The starting design is a 93-residue minibinder that lays a sheet of strands against helices of its target, homoserine dehydrogenase.

Target sequence, possibly a single domain: MKTLKLLLLGFGNAAQAFADLLIDKETEIADQFGYEVSVVGIVTKSRGCLVNQQGIDLKKALGDVWTKGKFDNGQKGFTQITSMEAAKGLEYDVLVELTALDIFTGQPAIDHIKTAFSRGKHVITANKGPVAWAFRELKEMAQEQGSLFFYETTVMDGTPVFNLVRETLKLCRVTEVEGILNSTTNFILEELAKGKEYDSVIAEGKCRGFIEADPSIDIDGWDAAAKVAALLNVLMDAGITPGEIDRTGIGGITKEQIREARARNNVIKLICRGTIENGKVVGSVKPVEVPITSLPATIDGTSSYVSITTDLMGKVSIVEHAPEIEQTGYGILIDLINLIDCL

Starting binder: GKKRVVVFKRAGHPPVIFVSDDDDDFEDAEEALEDFFENYPRFTVMVAEVDEDDDDEDIESVEMFRFRNRGGSPYSEEDYEEAREAIRELRER

The two are predicted to dock like this:
């Protein structure tokens, strides 16, 4: 039985769900894939840091965070270390990059990933920033080092999009991508279509945890732009950034536009799209009217979808229904399992 | 001494915590287990002791029970009874 050593950068909701799954599936991972998974470092901004080359006790780490919000500072392995110091200096096989997104730069996650690749280490990330802003460069670094790079959870939680294409749509050329990729704006548009007032919808969404205190990156379409840029970079080799996406948010949608769409038997959805125009991959995020009988019209609440058009299989569509953070935790786990299969 | 802690955790949501200092929190924790089992398709129950004898709180004797799907798994009812029994046994310590 072989041991695989992980460094976790970040210990938020997704990382905790992943850690819980590692505990739960430890025996199956060993029996089915021949590996013992050992977390040797956990680095956080506000919860403390743990380093233990013999393996961190994940049950205790989760228990500390669930009961106290932070690691016990008297335990073996409690330390102060930055994410960059850990990436550069610790002995690990896989860096798992789970730090908070900077939607406009992708940093410091890009530099964490570059550092791991420069040391010949493998990378899993749930942070869409690196994939949206620097994918071609990161892919080239990984290839030069013989390193594996997985990022399934960056766009649709744990929904198999990138892994599905890689493993089951081999030899296909992707020619178009379309989707509803931002749950916040989909919730807002759905509630506005019911006749609710904008300020009431924002207040309700914040109360229910669907809308952040400052929702501007969602409403202005930046989150959707980053997600479509990531899809185009991975699936179509676009070499594009979120800033190059033709982006229109939902802030300009009026009650009159909603009423007129309804009269035409349409609904307004924020549609992400990527296509090839004059030999170049181009992307957009725009509010558009879609028929009430169409697939996008069926995407309710916090659900999402992506459609991928291919030369050999035509259009394949994937719908994710009302996801929870557990799906993101699973997506990190399945990236790890697929990484193990490549060792 | 030692405190007795039962935590109900839904990923992405704040934990629900029962701490037994010197009251009847175990009946509340058992009731919460039933409520979670009826209302949530996925959650984890942590049953633990916390040692407060020194300056730090040490979590000891951690057991975790995981529930997936609305009790439709062949193992969920067995896990339910094991979690319920662990809560009861913690009370008697």
């Amino acid at each position: 039985m072989k041991t695989l050593k992980l460094l976790l950068l970040g210990f938020g909701n997704a990382a905790q769900a992943f850690a819980d799954l590692l505990i739960d599936k430890e025996t199956e991972i060993a029996d089915q894939f021949g590996y013992e998974v050992s977390v040797v470092g956990i680095v956080t901004k506000s919860r403390g840091c743990l380093v233990n080359q013999q393996g961190i006790d994940l049950k205790k780490a989760l228990g500390d965070v669930w009961t106290k919000g932070k690691f016990d500072n008297g335990q073996k392995g409690f330390t102060q270390i930055t994410s960059m110091e850990a990436a550069k200096g610790l002995e690990y096989d896989v860096l798992v990059e789970l730090t908070a997104l900077d939607i406009f730069t992708g940093q410091p996650a890009i530099d964490h990933i570059k550092t791991a690749f420069s040391r010949g280490k493998h990378v899993i990330t749930a942070n869409k920033g690196p994939v949206a802003w620097a994918f071609r460069e990161l892919k080239e670094m990984a290839q030069e080092q013989g390193s594996l790079f997985f990022y399934e959870t960056t766009v649709m939680d744990g929904t198999p999009v990138f892994n599905l294409v890689r493993e089951t749509l081999k030899l296909c050329r992707v020619t178009e991508v379309e989707g509803i990729l931002n749950s916040t704006t989909n919730f807002i548009l759905e509630e506005l279509a019911k006749g609710k007032e904008y300020d009431s919808v924002i207040a309700e969404g914040k109360c229910r945890g669907f809308i952040e205190a400052d929702p501007s990156i969602d409403i202005d379409g930046w989150d959707a732009a980053a997600k479509v840029a990531a899809l185009l970079n991975v699936l179509m080799d676009a070499g594009i950034t979120p800033g190059e996406i033709d982006r229109t948010g939902i802030g300009g949608i009026t009650k009159e536009q909603i009423r007129e769409a309804r009269a035409r038997n349409n609904v307004i959805k924020l549609i992400c799209r990527g296509t090839i125009e004059n030999g170049k991959v181009v992307g957009s995020v725009k509010p558009v009217e879609v028929p009430i009988t169409s697939l996008p019209a069926t995407i309710d609440g916090t659900s999402s979808y992506v459609s991928i058009t291919t030369d050999l299989m035509g259009k394949v569509s994937i719908v994710e229904h009302a996801p929870e953070i557990e799906q993101t935790g699973y997506g990190i786990l399945i990236d790890l399992i697929n990484l193990i299969d490549c060792l | 001494g030692k405190k007795r802690v039962v935590v109900f955790k839904r990923a992405g949501h704040p934990p629900v915590i029962f701490v037994s200092d010197d009251d009847d929190d175990f009946e509340d924790a058992e009731e919460a287990l039933e409520d979670f089992f009826e209302n949530y398709p996925r959650f984890t129950v942590m049953v633990a002791e916390v040692d407060e004898d020194d300056d730090d709180e040490d979590i000891e004797s951690v057991e975790m029970f995981r529930f997936r799907n609305r009790g439709g798994s062949p193992y969920s009812e067995e896990d339910y009874e094991e979690a319920r029994e662990a809560i009861r046994e913690l009370r008697e310590r």

Binder Lys9 and Thr44 rest against target Trp66, while binder Met46, Ile59 and Met64 cover target Gly63 and Lys59. Binder Thr44 also hydrogen-bonds to target Asp20, and binder Arg66 and Arg68 form salt bridges with target Asp20 and Asp24, respectively. Binder Ala11 and Arg42 meet target Glu326, and binder Asp56 and Asp58 lie near the like charge of target Asp72.

All structures and effects here are computational predictions, judged at the interface rather than measured. Each round edits the binder and compares the result with the working design, the best so far.

## Round 1: position 11

What does p.Ala11Met do? It is predicted to stabilize the complex and enters the working design. In this binder loop, alanine reaches only target Glu326, whereas methionine also lies against target Ala17, Asp20 and Trp66. The longer, flexible hydrophobic chain probably fills space that alanine leaves empty, outweighing the loss of binder Thr44's hydrogen bond to target Asp20.

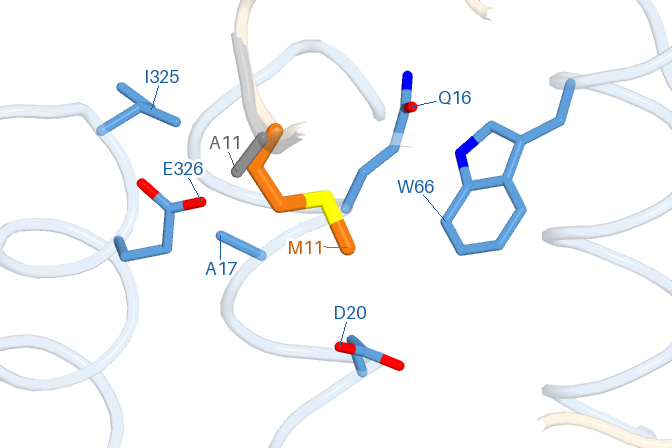
The p.Ala11Met edit, with the old side chain gray, the new one orange, and target residues including Ala17, Asp20, Trp66 and Glu326 blue. The close-ups each come from a single predicted structure, whose polar contacts are dashed; the text follows the consensus of the predictions, so the two can differ.

## Round 2: positions 9 and 66

How does p.Lys9Gln + p.Arg66Lys fare? The pair is inferior by the score and is dropped. On the binder's first strand, Gln9 touches target Trp66 as lysine does. On the fifth, Lys66 forms salt bridges with target Asp20 and Asp24 and hydrogen-bonds to the Asp20 backbone, but gives up arginine's contact with target Ile23. Added charge pairing does not ensure a better design, though neither edit can be blamed individually.

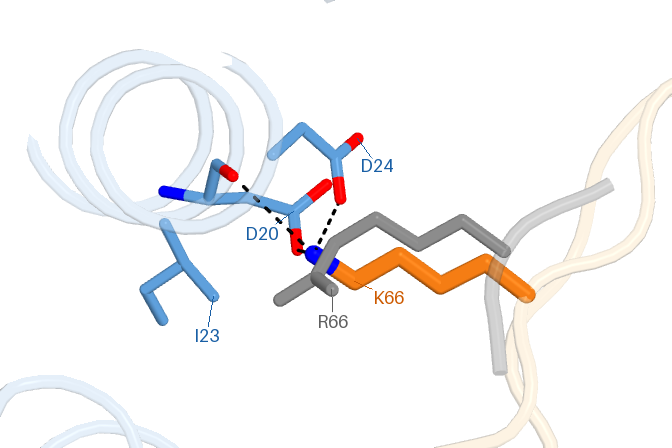
The p.Arg66Lys edit beside target Asp20, Ile23 and Asp24.

## Round 3: position 64

What follows from p.Met64Ser? It is predicted to diminish binding sharply, and methionine stays. From the fifth strand, binder Met64 nestles against target Lys59, Leu62 and Trp66. With serine, the complex has no reliable predicted arrangement. A short polar side chain probably cannot cover this largely hydrophobic patch.

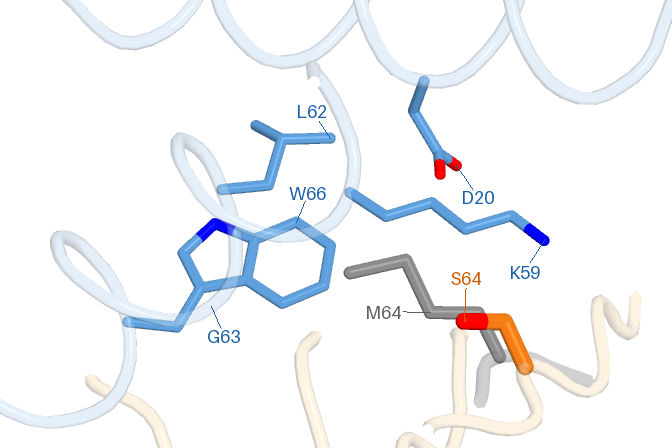
The p.Met64Ser edit with target Lys59, Leu62 and Trp66 among the surrounding residues.

## Round 4: positions 9 and 11

Where does p.Lys9Arg + p.Met11Ala lead? It is predicted to destabilize the complex greatly and is discarded. Binder Lys9 and Met11 both touch target Trp66 in the working design, but the variant cannot be placed with confidence. Giving up methionine's reach plausibly contributes, as round 1 suggests, and the bulkier tip of arginine may add to the cost.

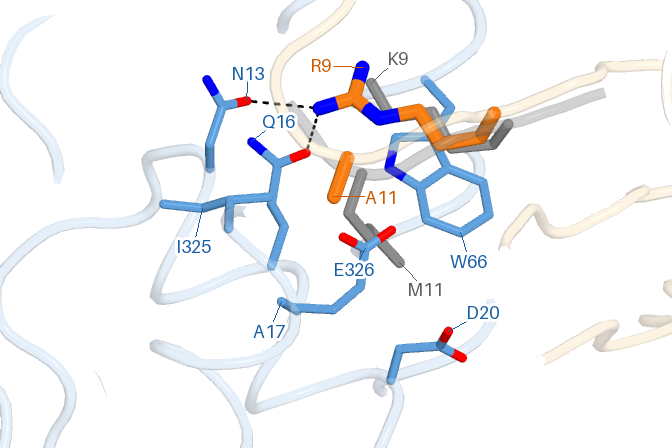
The p.Lys9Arg + p.Met11Ala edits near target Ala17, Asp20, Trp66 and Glu326.

## Round 5: positions 10 and 13

What happens with p.Arg10Trp + p.His13Leu? The score rates it far inferior, so neither edit is kept. Binder Arg10 has no consistent target contact, while Trp10 leans against target Glu324. Binder His13 grazes that glutamate, and Leu13 makes no lasting contact. Hydrophobic residues may suit a loop beside acidic groups poorly, but these small contact changes do not explain so large a drop.

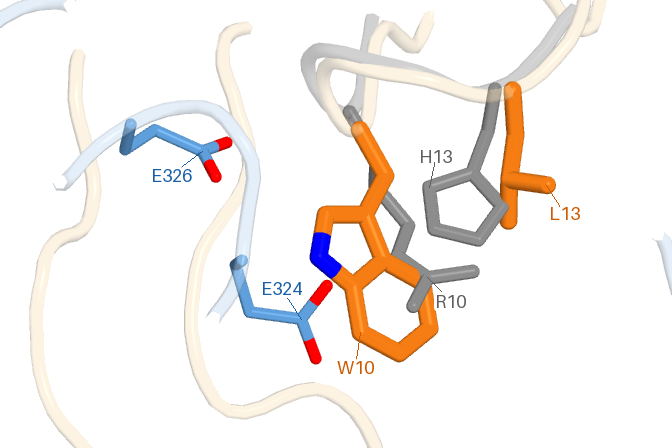
The p.Arg10Trp + p.His13Leu edits near target Glu324 and Glu326.

## Round 6: positions 13, 15 and 58

How does p.His13Lys + p.Pro15Leu + p.Asp58Asn compare? Predicted binding is greatly diminished, and the working design stands. Beforehand, binder His13 skims target Glu324, binder Pro15 sits against target Trp66, and binder Asp58 pairs with target Lys60 despite lying near target Asp72. Afterward, no dependable placement emerges. Losing the rigid proline or the salt bridge could matter, but the effects cannot be separated.

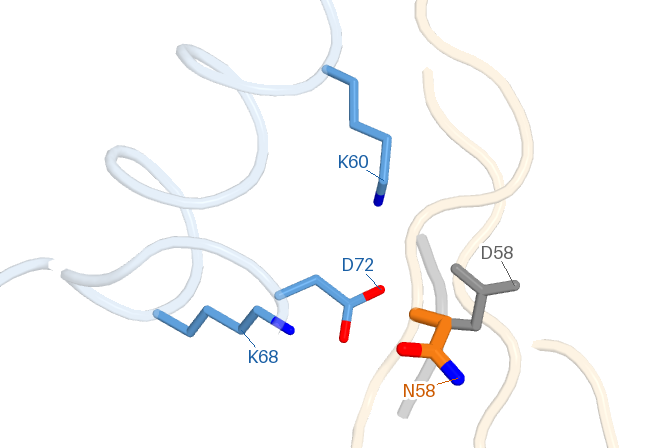
The p.Asp58Asn edit near target Lys60, Lys68 and Asp72.

## Round 7: positions 17, 42 and 66

What comes of p.Ile17Val + p.Arg42Gln + p.Arg66His? The combination is superior by the score, and all three edits are carried forward. On the second strand, binder Val17 trades isoleucine's contact with target Thr67 for a light touch on target Trp66. On the third, binder Gln42 keeps arginine's contact with target Glu326. Binder His66 replaces the salt bridge to target Asp20 with a hydrogen bond, staying against target Asp24 but leaving Ile23.

Elsewhere, binder Val7 gains contact with target Trp66 as binder Met46 loses it, and binder Thr44 regains its hydrogen bond to target Asp20. The smaller side chains may let the sheet settle more closely, though no single edit earns the credit.

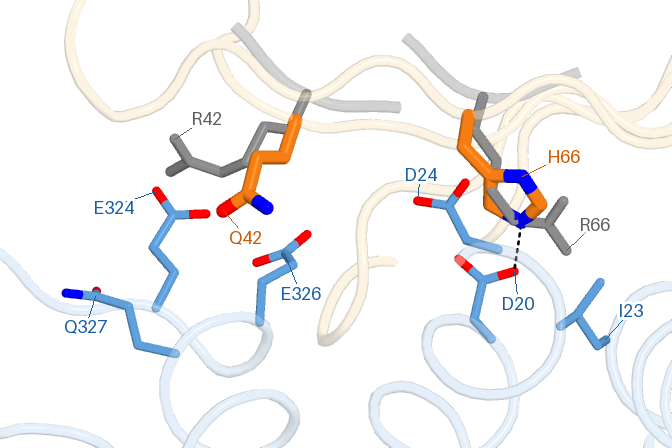
The p.Arg42Gln + p.Arg66His edits with target Asp20, Asp24 and Glu326 among their neighbors.

## Round 8: positions 5 and 64

What is the effect of p.Val5Tyr + p.Met64Phe? A large destabilization is predicted, and both edits are rejected. Binder Val5, on the first strand, only brushes target Thr67, while binder Met64 fits against target Ile23, Lys59 and Trp66. The aromatic variant has no trustworthy modelled position. Rigid rings may crowd the interface, but either edit could be responsible.

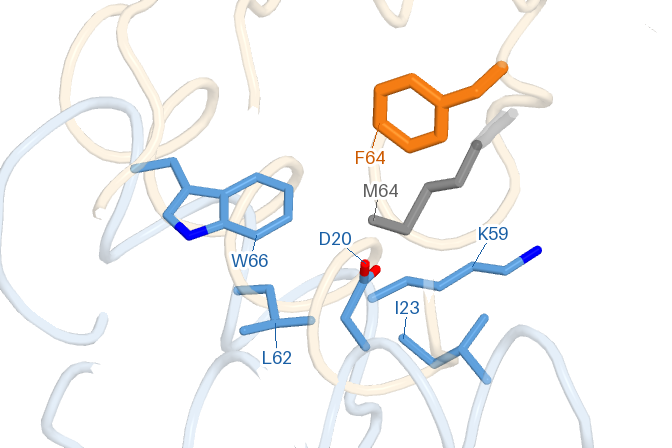
The p.Met64Phe edit, laid onto the earlier design's pose, near target Ile23, Lys59 and Trp66.

## Round 9: position 57

What does p.Glu57Asp change? The score is essentially level, and glutamate stays. Binder Glu57, in a loop, hydrogen-bonds through its backbone to target Lys68. Aspartate keeps the charge but makes only glancing contacts with target Lys60, Asp64, Lys68 and Asp72, suggesting that this hydrogen bond contributes little.

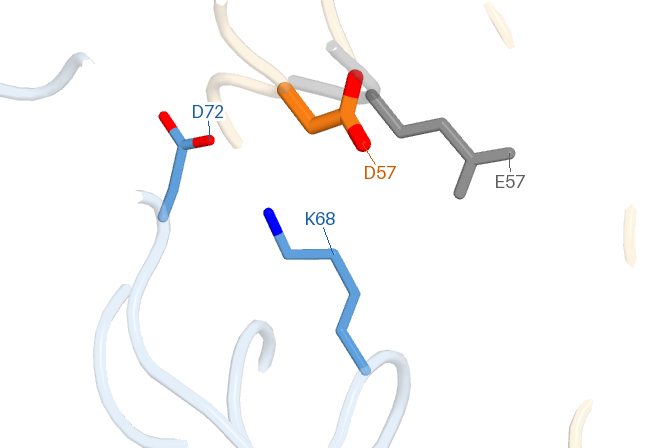
The p.Glu57Asp edit beside target Lys68 and Asp72.

## Round 10: positions 58, 66 and 70

How does p.Asp58Phe + p.His66Arg + p.Arg70Pro turn out? It is far inferior by the score and is set aside. The variant yields no convincing arrangement on the target. Its edits remove the side chains that link binder Asp58 to target Lys60, binder His66 to target Asp20, and binder Arg70 to target Glu324 and Glu326. Earlier working designs accommodate Arg66, so suspicion falls more on phenylalanine and proline, neither of which can form a salt bridge.

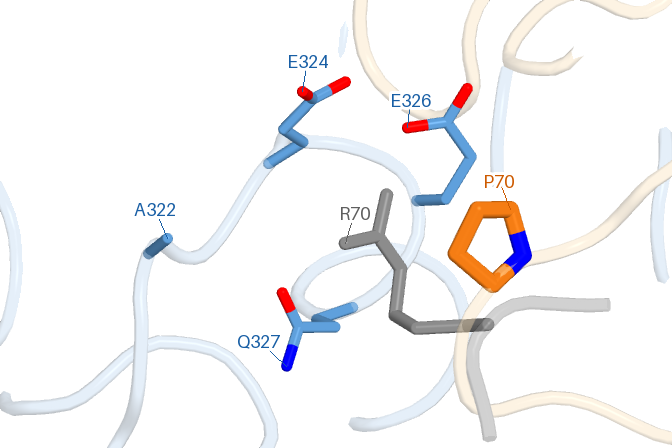
The p.Arg70Pro edit, laid onto the earlier design's pose, near target Ala322, Glu324, Glu326 and Gln327.

## Round 11: positions 10 and 70

What results from p.Arg10Lys + p.Arg70Lys? The pair is predicted to boost binding and joins the working design. Where binder Arg10 just grazes target Glu326, Lys10 forms salt bridges with target Glu324 and Glu326. Binder Lys70 gives up arginine's bridge to Glu326, keeps its links to target Glu324 and Gln327, and adds a hydrogen bond to the backbone of target Ala322. Binder Gln42 also gains a hydrogen bond to target Gln327.

Both loops keep their charge, so the advantage probably comes from placement: lysine's compact tip may fit this acidic patch more easily. The credit belongs to the pair.

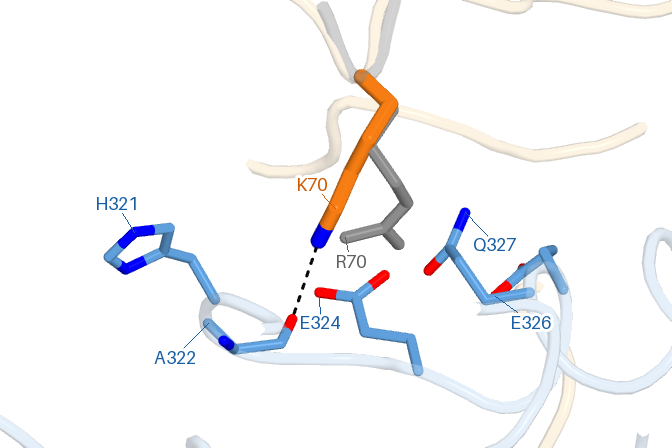
The p.Arg10Lys + p.Arg70Lys change at position 70 only, beside target Ala322, Glu324, Glu326 and Gln327.

## Round 12: positions 9, 42 and 57

Where does p.Lys9His + p.Gln42Asn + p.Glu57Lys leave the design? Predicted binding is diminished, and the edits are not adopted. Binder His9 adds a hydrogen bond to the existing contact with target Trp66. The shorter binder Asn42 still meets target Glu326 but loses the hydrogen bond to target Gln327. Binder Lys57, like the glutamate it replaces, only skims target Lys68.

Binder Val7 also loses contact with target Trp66, and binder Met64 with target Ile23. These losses may outweigh the gains, which include backbone hydrogen bonds from binder Asp56 and Ile59 to target Lys68 and Lys60, respectively.

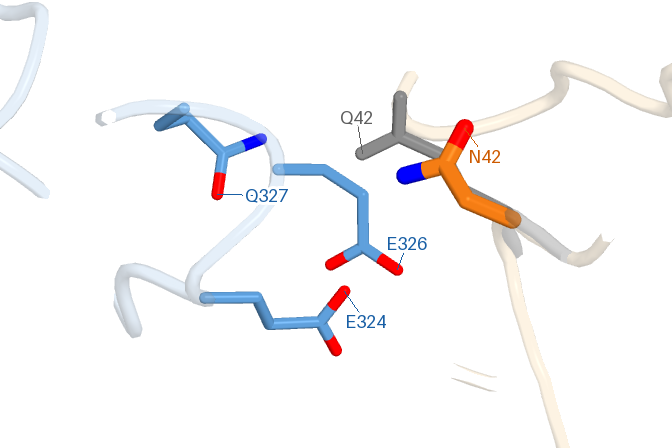
The p.Gln42Asn edit near target Glu324, Glu326 and Gln327.

## Round 13: positions 12, 58 and 64

What does p.Gly12Glu + p.Asp58Ser + p.Met64Gln bring? The complex is predicted to be strongly destabilized, so the working design is unchanged. Binder Glu12 presses on target Asn13 and Ile325, which glycine scarcely reaches. Binder Ser58 exchanges the salt bridge with target Lys60 for a hydrogen bond to target Asp72. Binder Gln64 makes only faint contact with target Ile23, Lys59 and Trp66, where methionine sits snugly. A polar residue at 64 is a plausible cause, echoing round 3, but is not isolated here.

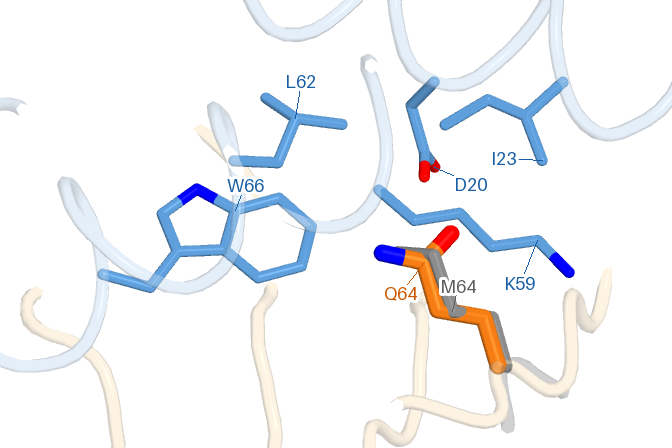
The p.Met64Gln edit near target Ile23, Lys59, Leu62 and Trp66.

## Round 14: position 41

How does p.Pro41Thr compare? Predicted binding is about the same, and proline remains. Binder Pro41, in a loop, lightly touches target Glu324, while threonine has no persistent contact. Binder Gln42 gains a hydrogen bond to that glutamate and binder Arg68 reaches target Leu21, without evident benefit.

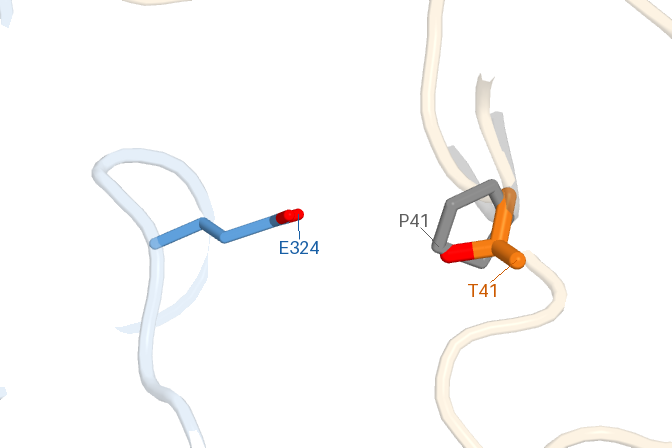
The p.Pro41Thr edit beside target Glu324.

## Round 15: position 48

What happens with p.Ala48Leu? The score hardly moves, so alanine is retained. Neither side chain at this third-strand binder position makes regular contact with the target. Binder Met46 picks up contact with target Leu62, but the added bulk itself seems too distant to help.

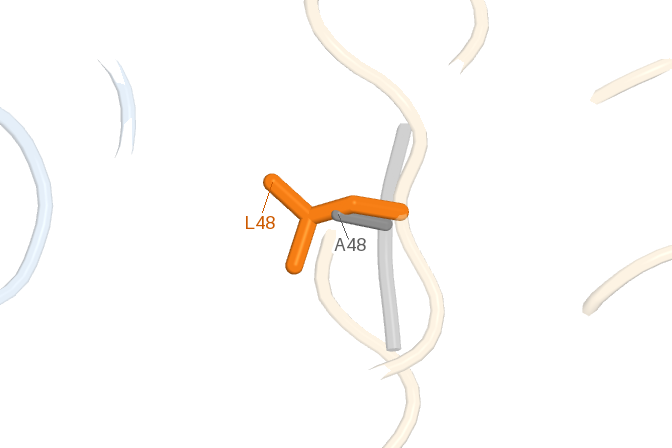
The p.Ala48Leu edit, with no target residue close enough to be drawn.

## Round 16: position 68

What does p.Arg68Asn do? It leaves predicted stability much as it is, and arginine stays. On the fifth strand, binder Arg68 forms salt bridges with target Asp20 and Asp24, whereas asparagine offers a hydrogen bond to Asp24. A neutral polar partner appears sufficient, perhaps because charge pairs gain little when they compete with water.

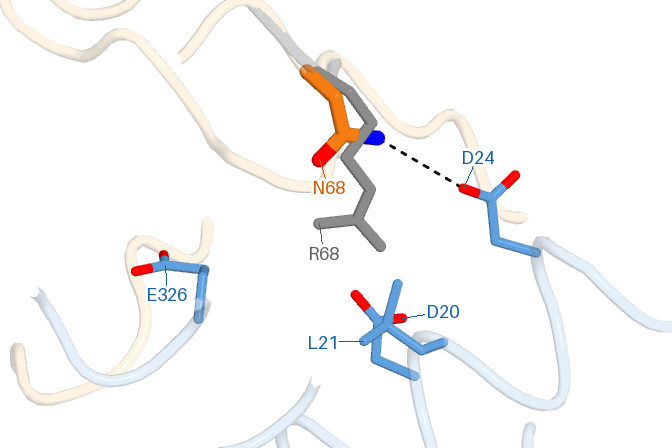
The p.Arg68Asn edit near target Asp20, Leu21 and Asp24.

## What the target wants

The best design is the working design from round 11, carrying p.Arg10Lys + p.Ala11Met + p.Ile17Val + p.Arg42Gln + p.Arg66His + p.Arg70Lys. It is far superior to the start by the score, and its interface is predicted with confidence.

Final binder: GKKRVVVFKKMGHPPVVFVSDDDDDFEDAEEALEDFFENYPQFTVMVAEVDEDDDDEDIESVEMFHFRNKGGSPYSEEDYEEAREAIRELRER

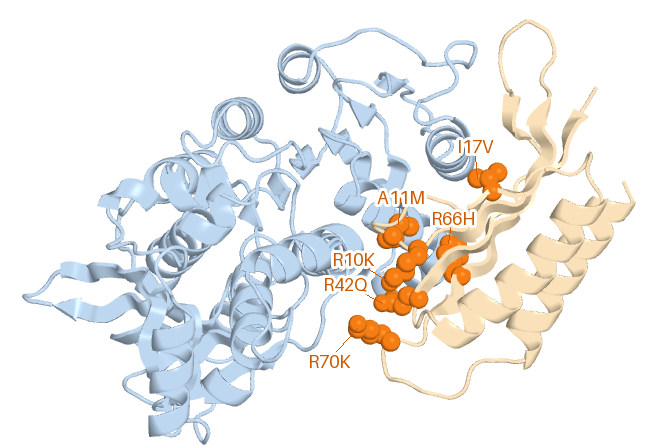
The whole final complex, with the target pale blue, the binder pale orange, and side chains that differ from the start as orange spheres.

The predictions favor flexible hydrophobic side chains around target Trp66. Methionine at binder positions 11 and 64 has the clearest support, since each is compared with a smaller residue in isolation. Binder Val7, Lys9, Pro15 and Thr44 complete that surface.

At the acidic sites, the predictions favor well-placed polar groups. Binder Lys10 and Lys70, with Gln42, suit the target patch of Glu324, Glu326 and Gln327, while binder Thr44 and His66 hydrogen-bond to target Asp20. Evidence for these lysines, glutamine and histidine comes from combined edits. Binder positions 41, 48, 57 and 68 tolerate the single substitutions tried.

The predictions argue most directly against shrinking binder Met11 to alanine or Met64 to serine. More tentatively, they disfavor glutamine or phenylalanine at 64, hydrophobic replacements at 10, 13 or 70, and replacing Lys9 or Asp58, the partner of target Lys60, since every such variant is inferior but also carries other edits.